Student: What surface does this binder cover?

Tutor: A largely hydrophobic patch of helices, edged by loops with charged side chains, on the bacterial transcriptional repressor NrdR. All structures and outcomes here are computed, and none has been tested experimentally.

Student: Here is the target: MRCPMCGLDDDKVVESRPAENGNAIRRRRECLGCHFRFTTFERSEGALRVLKRSGEREPFLREKVEGGLRAACKNRPITEADLERLVDELEQKVRAKGSLIQSSEIGVLILEGLAQLDQVAYMRFASVYKDFTGLADFQREVMMLEKTTQPKHRRRRKDDV

And here is the starting binder, an 80-residue miniprotein: DEEEFEERRKRIFKRLAKELKGYAEKIKERNPERAKLVEDAVESFENYGDDGYFLEFAIYVILLEEEEEEEEEEEEEELQ

Structure prediction before any mutation:
Amino acid sequence: MRCPMCGLDDDKVVESRPAENGNAIRRRRECLGCHFRFTTFERSEGALRVLKRSGEREPFLREKVEGGLRAACKNRPITEADLERLVDELEQKVRAKGSLIQSSEIGVLILEGLAQLDQVAYMRFASVYKDFTGLADFQREVMMLEKTTQPKHRRRRKDDV
Amino acid sequence: DEEEFEERRKRIFKRLAKELKGYAEKIKERNPERAKLVEDAVESFENYGDDGYFLEFAIYVILLEEEEEEEEEEEEEELQ
């Protein structure tokens, strides 16, 4: 592993023991270049769970995320390749958060991805995810989306020099 | 779940369509062209269920056009 002191990727493990109630392995490492000692934690990959708003925990299922995205992107100029890429990126981000993620965090990641892909798909998903109750919610969301992206339908005549 | 998503989407967008009909009636005298666009978008959604078209024309375009009109009025007042 890369040494945090000198950057050399050459070390030895000098101690290992269980950590986090057996869900991780704590390892003490020594850099072979500068002899700096540092600690790493090793955890299994692929055991990702989703914490629902109800408090229930369920496994992360790529197909559930994909299904929601397909519904939001229906009849939009979005290729299967674009959709697959977004789902792959979302899964990587979700798994980088650790072994447990809140369903609300997944929703935020989806919205961030849709904002860059298709504004209509974004608004469809946001309306359901944020449970819009009226026109004012839609207007507020459109104004927020405009601040983070350049809308394709707007005019830019006032900024020409 | 796709089926639950679609049921919630339909409920939300039905409520939105009702509010936009009220908006169209409110502005009909001062901006009949915009009122017509809103009514057409709502009718398209109600007849064909095309919420993509509905969102693109009724909300996104109308919101941006109304904001542009307010900005133009402010600029004219400043120039006087």

How do they meet?

Tutor: From the binder's first helix, Phe5, Ile12 and Leu16 lie along a stretch running from target Ala71 past Val128 to Leu135. From its third, Leu55, Ile59 and Leu63 cover target Val120, Phe138 and Val142. Each candidate is compared with the incumbent, the best design so far.

Student: Is binding impaired by E67D+E68D?

Tutor: No, it's predicted to be preserved, and the incumbent stays. Neither binder glutamate holds the target steadily. Asp67 ends up near the like-charged target Glu146, at no evident cost.

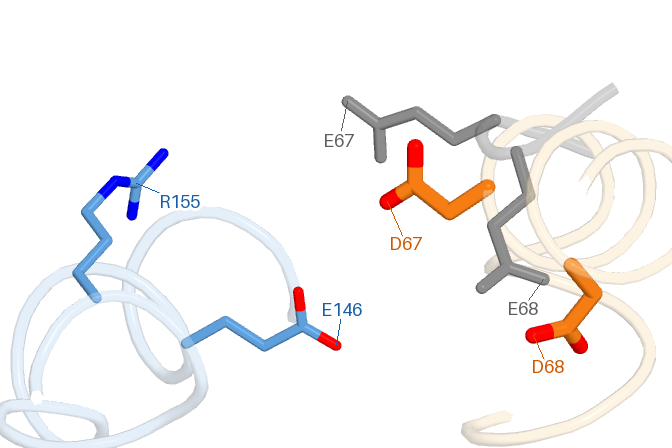
E67D+E68D near target Glu146 and Arg155, with old side chains gray, new ones orange and target residues blue. Only one of the repeated predictions is pictured each time, with dashes for its possible hydrogen bonds; only those that persist from model to model count as bonds in the text.

Student: Is R8K+E72T+E75Q a stronger or weaker binder than the incumbent?

Tutor: Neither, about on par in the model, so it isn't kept. Binder Lys8 still rests on target Val128 but lacks arginine's hydrogen bond to that backbone, which suggests the bond is dispensable. Binder positions 72 and 75 make no lasting contact.

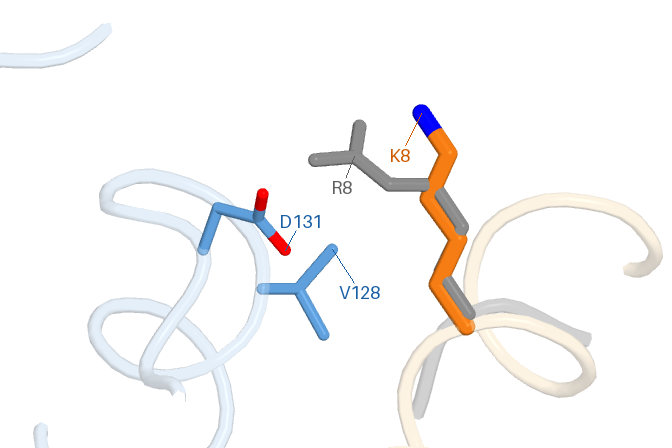
R8K beside target Val128 and Asp131.

Student: Characterise the effect of R8K+G52N.

Tutor: Neutral: predicted binding is unaltered, and the incumbent stands. Binder Gly52 only grazes the target, whereas Asn52, in a shifted pose, hydrogen-bonds to target Arg124 and the Lys74 backbone. Such bonds may merely replace those made with water.

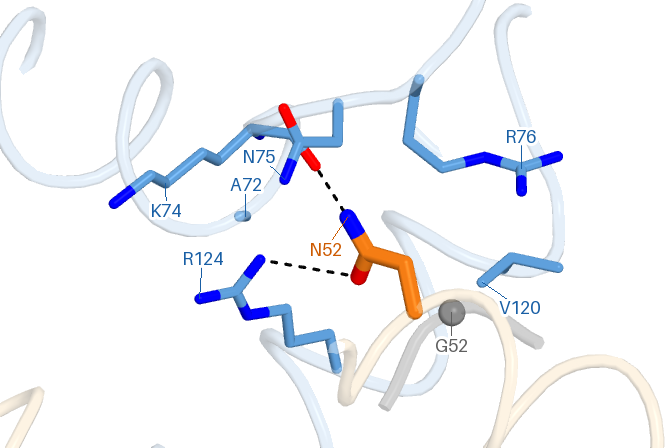
G52N among target Lys74, Arg76, Val120 and Arg124.

Student: With R11E+E19F+E67R, does the binder become less sticky?

Tutor: Yes, far less by prediction, with no reliable pose. Binder Glu19 hydrogen-bonds to the backbone of target Leu135, which a phenylalanine side chain cannot do. That may be the cause, though two charge reversals accompany it.

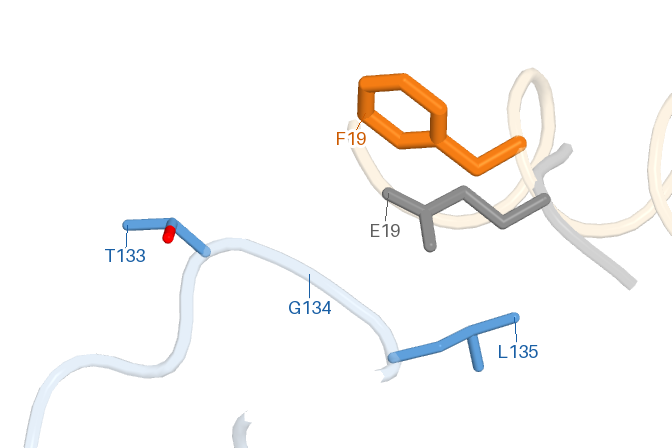
E19F beside target Thr133, Gly134 and Leu135.

Student: Does I12W+G52Y make a better or a worse binder?

Tutor: A much worse one, the model says, and it cannot place the binder confidently. Binder Ile12 fits against target Ser127, Val128 and Phe138, and Gly52 lies near Val120 and Arg124. Either large ring could crowd the interface.

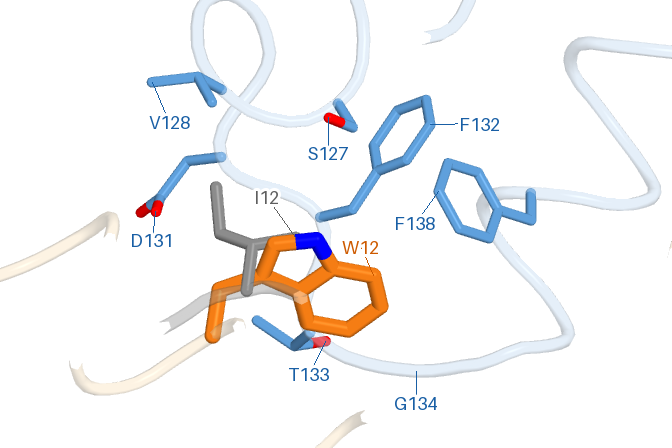
I12W among target Ser127, Val128 and Phe138.

Student: Is binding impaired by D51Y+L64G+E72L?

Tutor: Yes, severely in the prediction, which leaves the pose uncertain. Tyr51 gives up the binder's salt bridge to target Arg124. Binder Leu64 has no steady target contact, but glycine there could destabilise the helix, so the blame is unclear.

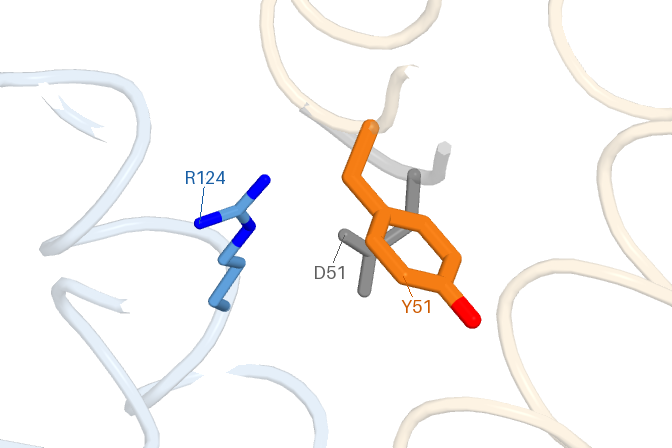
D51Y beside target Arg124.

Student: Is E2K+R9H+E67D stronger or weaker than the incumbent?

Tutor: Predicted weaker, without a dependable pose. E67D was tolerated earlier, so suspicion falls on binder Glu2, which touches target Gly67, and Arg9, whose long chain lies on Val128. Histidine may cover that valine poorly.

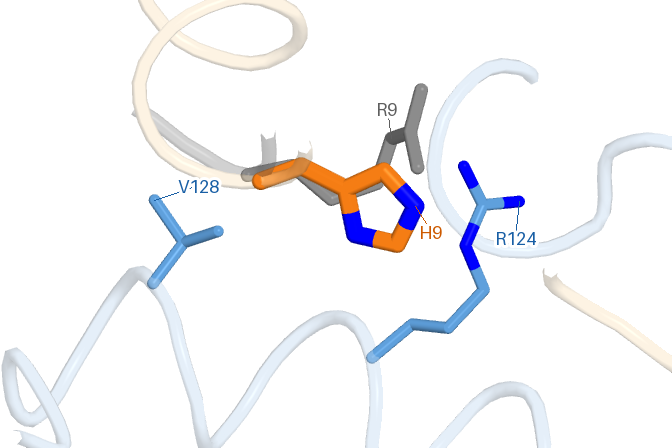
R9H near target Arg124 and Val128.

Student: What is the effect of F5W+F13R?

Tutor: Very unfavourable: modelled binding suffers and no convincing pose emerges. Binder Phe5 nestles among target Ala71, Phe125 and Val128, where tryptophan may be too large. Replacing binder Phe13 also brings a charge to the hydrophobic target Phe138.

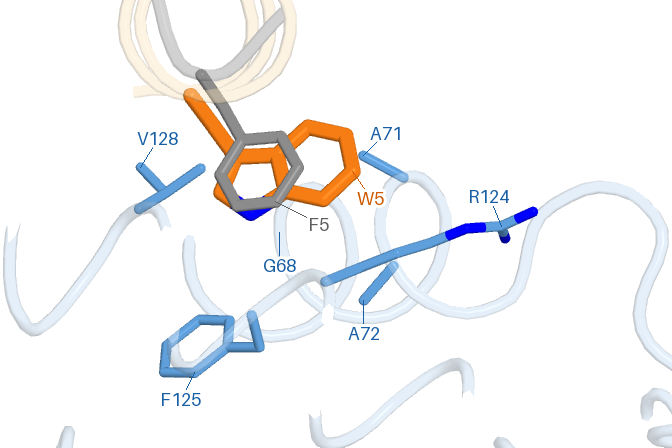
F5W, overlaid on the earlier design's pose, among target Ala71, Ala72, Phe125 and Val128.

Student: Does R9L+I62V+E67L make the binder less sticky?

Tutor: No, it's predicted to be stickier, and becomes the incumbent. Binder Leu9 keeps the contact with target Val128 and adds Arg124, while Leu67 reaches Met143; Val62 has no steady partner. The pose shifts, bringing binder Phe5 onto target Ala72 and binder Glu6 into a salt bridge with Lys74. Extra hydrophobic burial plausibly helps, but no single edit can claim the credit.

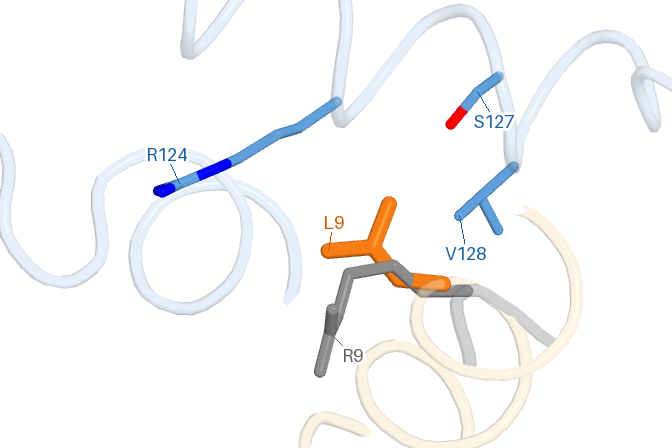
R9L beside target Arg124, Ser127 and Val128.

Student: Better or worse with E6D+E19D?

Tutor: Better in the model, so both edits carry forward. Binder Asp6 drops the bridge to target Lys74, while Asp19 keeps glutamate's contacts with Gly134 and Leu135, including the backbone hydrogen bond. The contacts don't explain the gain.

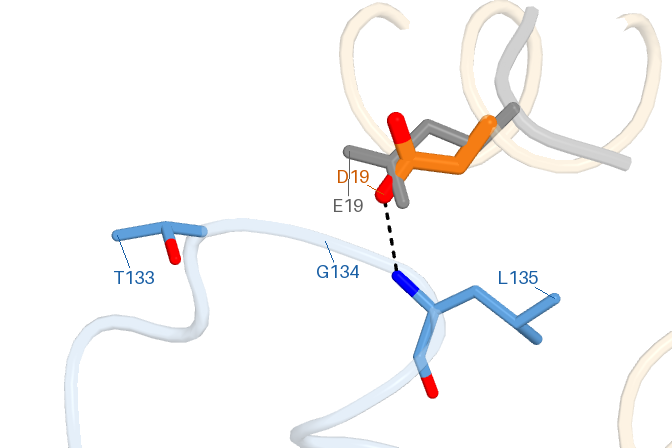
E19D beside target Thr133, Gly134 and Leu135.

Student: Is binding impaired by E56A+E66L?

Tutor: Yes, a large loss is predicted. Binder Ala56 cannot form glutamate's salt bridge to target Arg76 and only brushes Val120, and the pose moves. Binder Leu66 touches target Met143 as Glu66 did, so the missing bridge is the likelier cause.

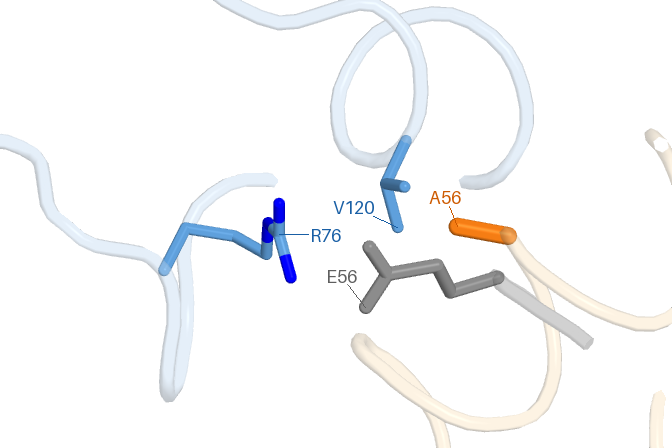
E56A beside target Arg76 and Val120.

Student: Is D6A+D19N stronger or weaker than the incumbent?

Tutor: Weaker, as computed. Binder position 6 has no firm contact either way, but Asn19 loses the hydrogen bond to target Leu135, and binder Leu16 slips off that residue too. A carboxylate probably accepts a backbone hydrogen bond here better than a neutral amide does.

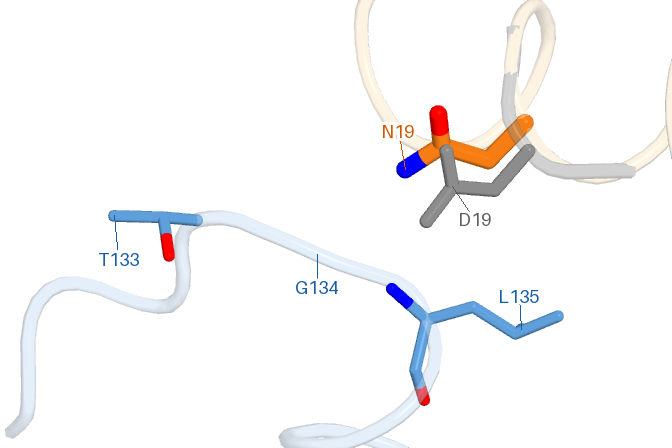
D19N beside target Thr133, Gly134 and Leu135.

Student: Characterise the effect of F5K+E69T.

Tutor: Strongly unfavourable in the prediction, with no trustworthy pose. Binder Glu69 has no stable contact, whereas Phe5 sits among target Ala71, Ala72, Phe125 and Val128. Lysine would put a charge into that hydrophobic hollow, which likely explains the loss.

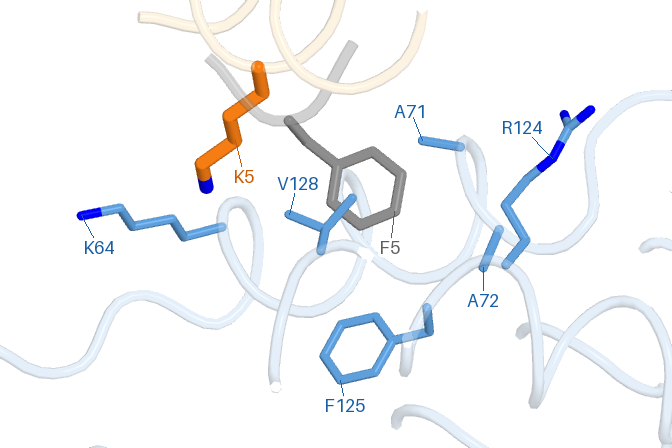
F5K among target Ala71, Ala72, Phe125 and Val128.

Student: With L55Y+L63I, is the binder less sticky?

Tutor: Yes, much less in the model, which finds no secure placement. Binder Leu55 is enclosed by target Val120, Met123, Arg124 and Phe138, perhaps too tightly for tyrosine. Isoleucine's branching at binder position 63 could also disturb the fit against target Val142.

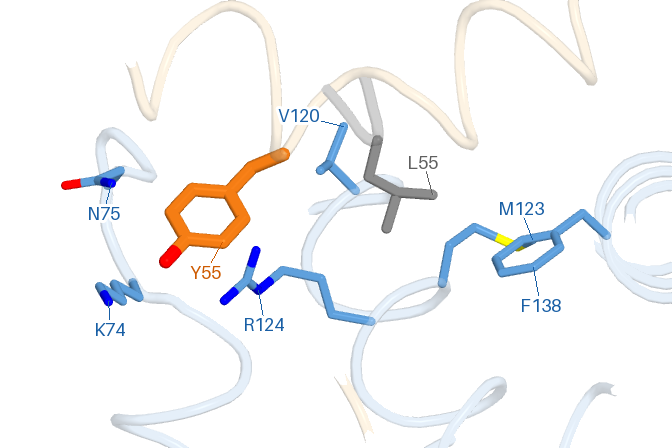
L55Y, overlaid on the earlier design's pose, among target Val120, Met123, Arg124 and Phe138.

Student: Does R15M+D19N give a better or a worse binder?

Tutor: A far worse one, by prediction. Binder Met15 lies against target Thr133 and Gly134 but forfeits arginine's salt bridge to Asp131 and hydrogen bond to the Phe132 backbone. Binder Asn19 and Leu16 again lose hold of target Leu135. This loop seems to favour charged partners.

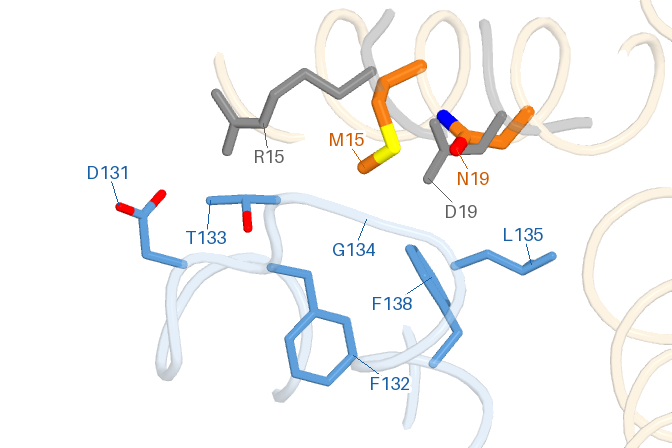
R15M+D19N along target Asp131 to Leu135, with Phe138 nearby.

Student: Is binding impaired by D51E+F57K?

Tutor: Not at all; it's predicted to be greatly enhanced, and this candidate becomes the incumbent. Binder Asp51 has by now lost its hold on target Arg124, and the longer Glu51 restores the salt bridge. As the pose shifts, binder Phe13 gains target Arg124 and Ser127, and binder Ala58 meets Phe138 while Ile12 and Leu55 leave it. The bridge is an appealing explanation, but Lys57, though without steady target contact, could contribute through the binder's fold.

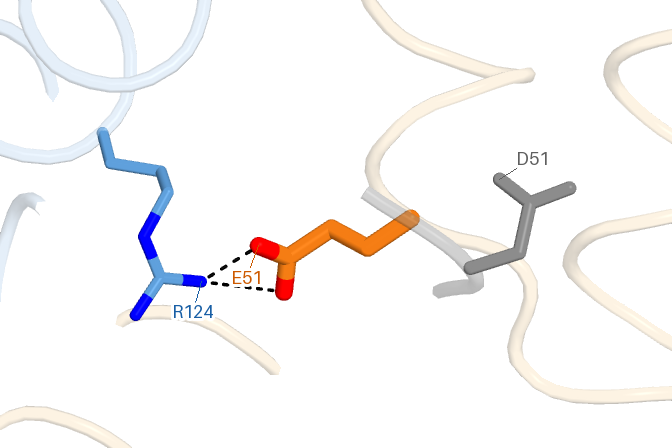
D51E beside target Arg124, with the old binder overlaid on the new pose.

Student: Is G52N+E56A stronger or weaker than the incumbent?

Tutor: Predicted weaker. Binder Asn52 again hydrogen-bonds to target Lys74 and Arg124, but Ala56 gives up the Arg76 bridge, and in the altered pose binder Phe13 leaves Arg124 and Ser127. Both candidates containing E56A lose ground, which points to that bridge without isolating it.

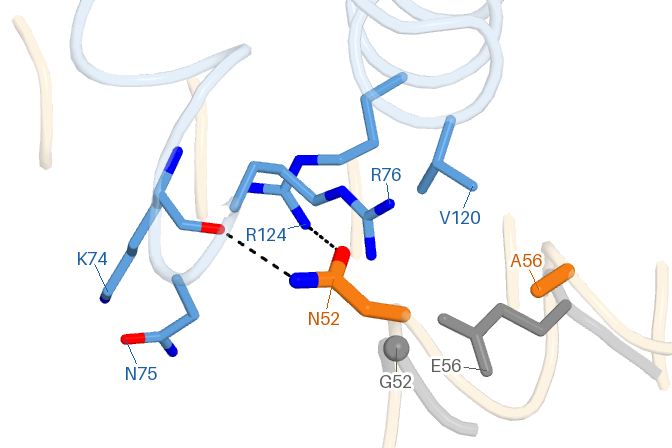
G52N+E56A among target Lys74, Arg76, Val120 and Arg124.

Student: Which design is best overall?

Tutor: The one combining R9L+I62V+E67L, E6D+E19D and D51E+F57K. It has a confident modelled interface and is predicted to bind far better than the start: DEEEFDERLKRIFKRLAKDLKGYAEKIKERNPERAKLVEDAVESFENYGDEGYFLEKAIYVVLLEELEEEEEEEEEEELQ

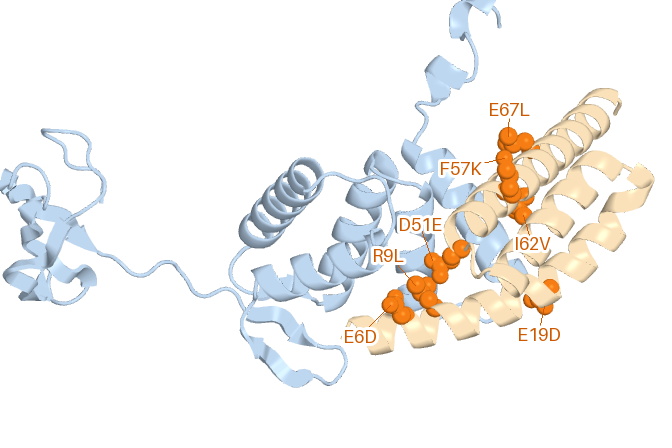
The final complex, with the target pale blue, the binder pale orange and side chains that differ from the start as orange spheres.

Student: So what does this target want from a binder?

Tutor: The predictions favour a closely fitted hydrophobic centre. On the binder's first helix, that means Phe5 in the hollow by target Phe125, Leu9 and Ile12 on Val128, Phe13 against Arg124 and Ser127, and Leu16 on Leu135 and Phe138. On its third, aliphatic side chains at 55, 58, 59, 62 and 63 cover target Val120, Phe138 and Val142.

Around the rim, they favour binder acids: Glu51 for target Arg124, Glu56 for Arg76, and Asp19 for the Leu135 backbone. Binder Asp6 also pairs with target Lys74 in the final pose, though its value is unclear, and Arg15 looks worth keeping near the Asp131 loop.

They argue against bulkier rings at binder positions 5, 12, 52 and 55, charge at 5 or 13, and neutral replacements at 19, 51 or 56. Because these edits came in combinations, each preference remains an inference.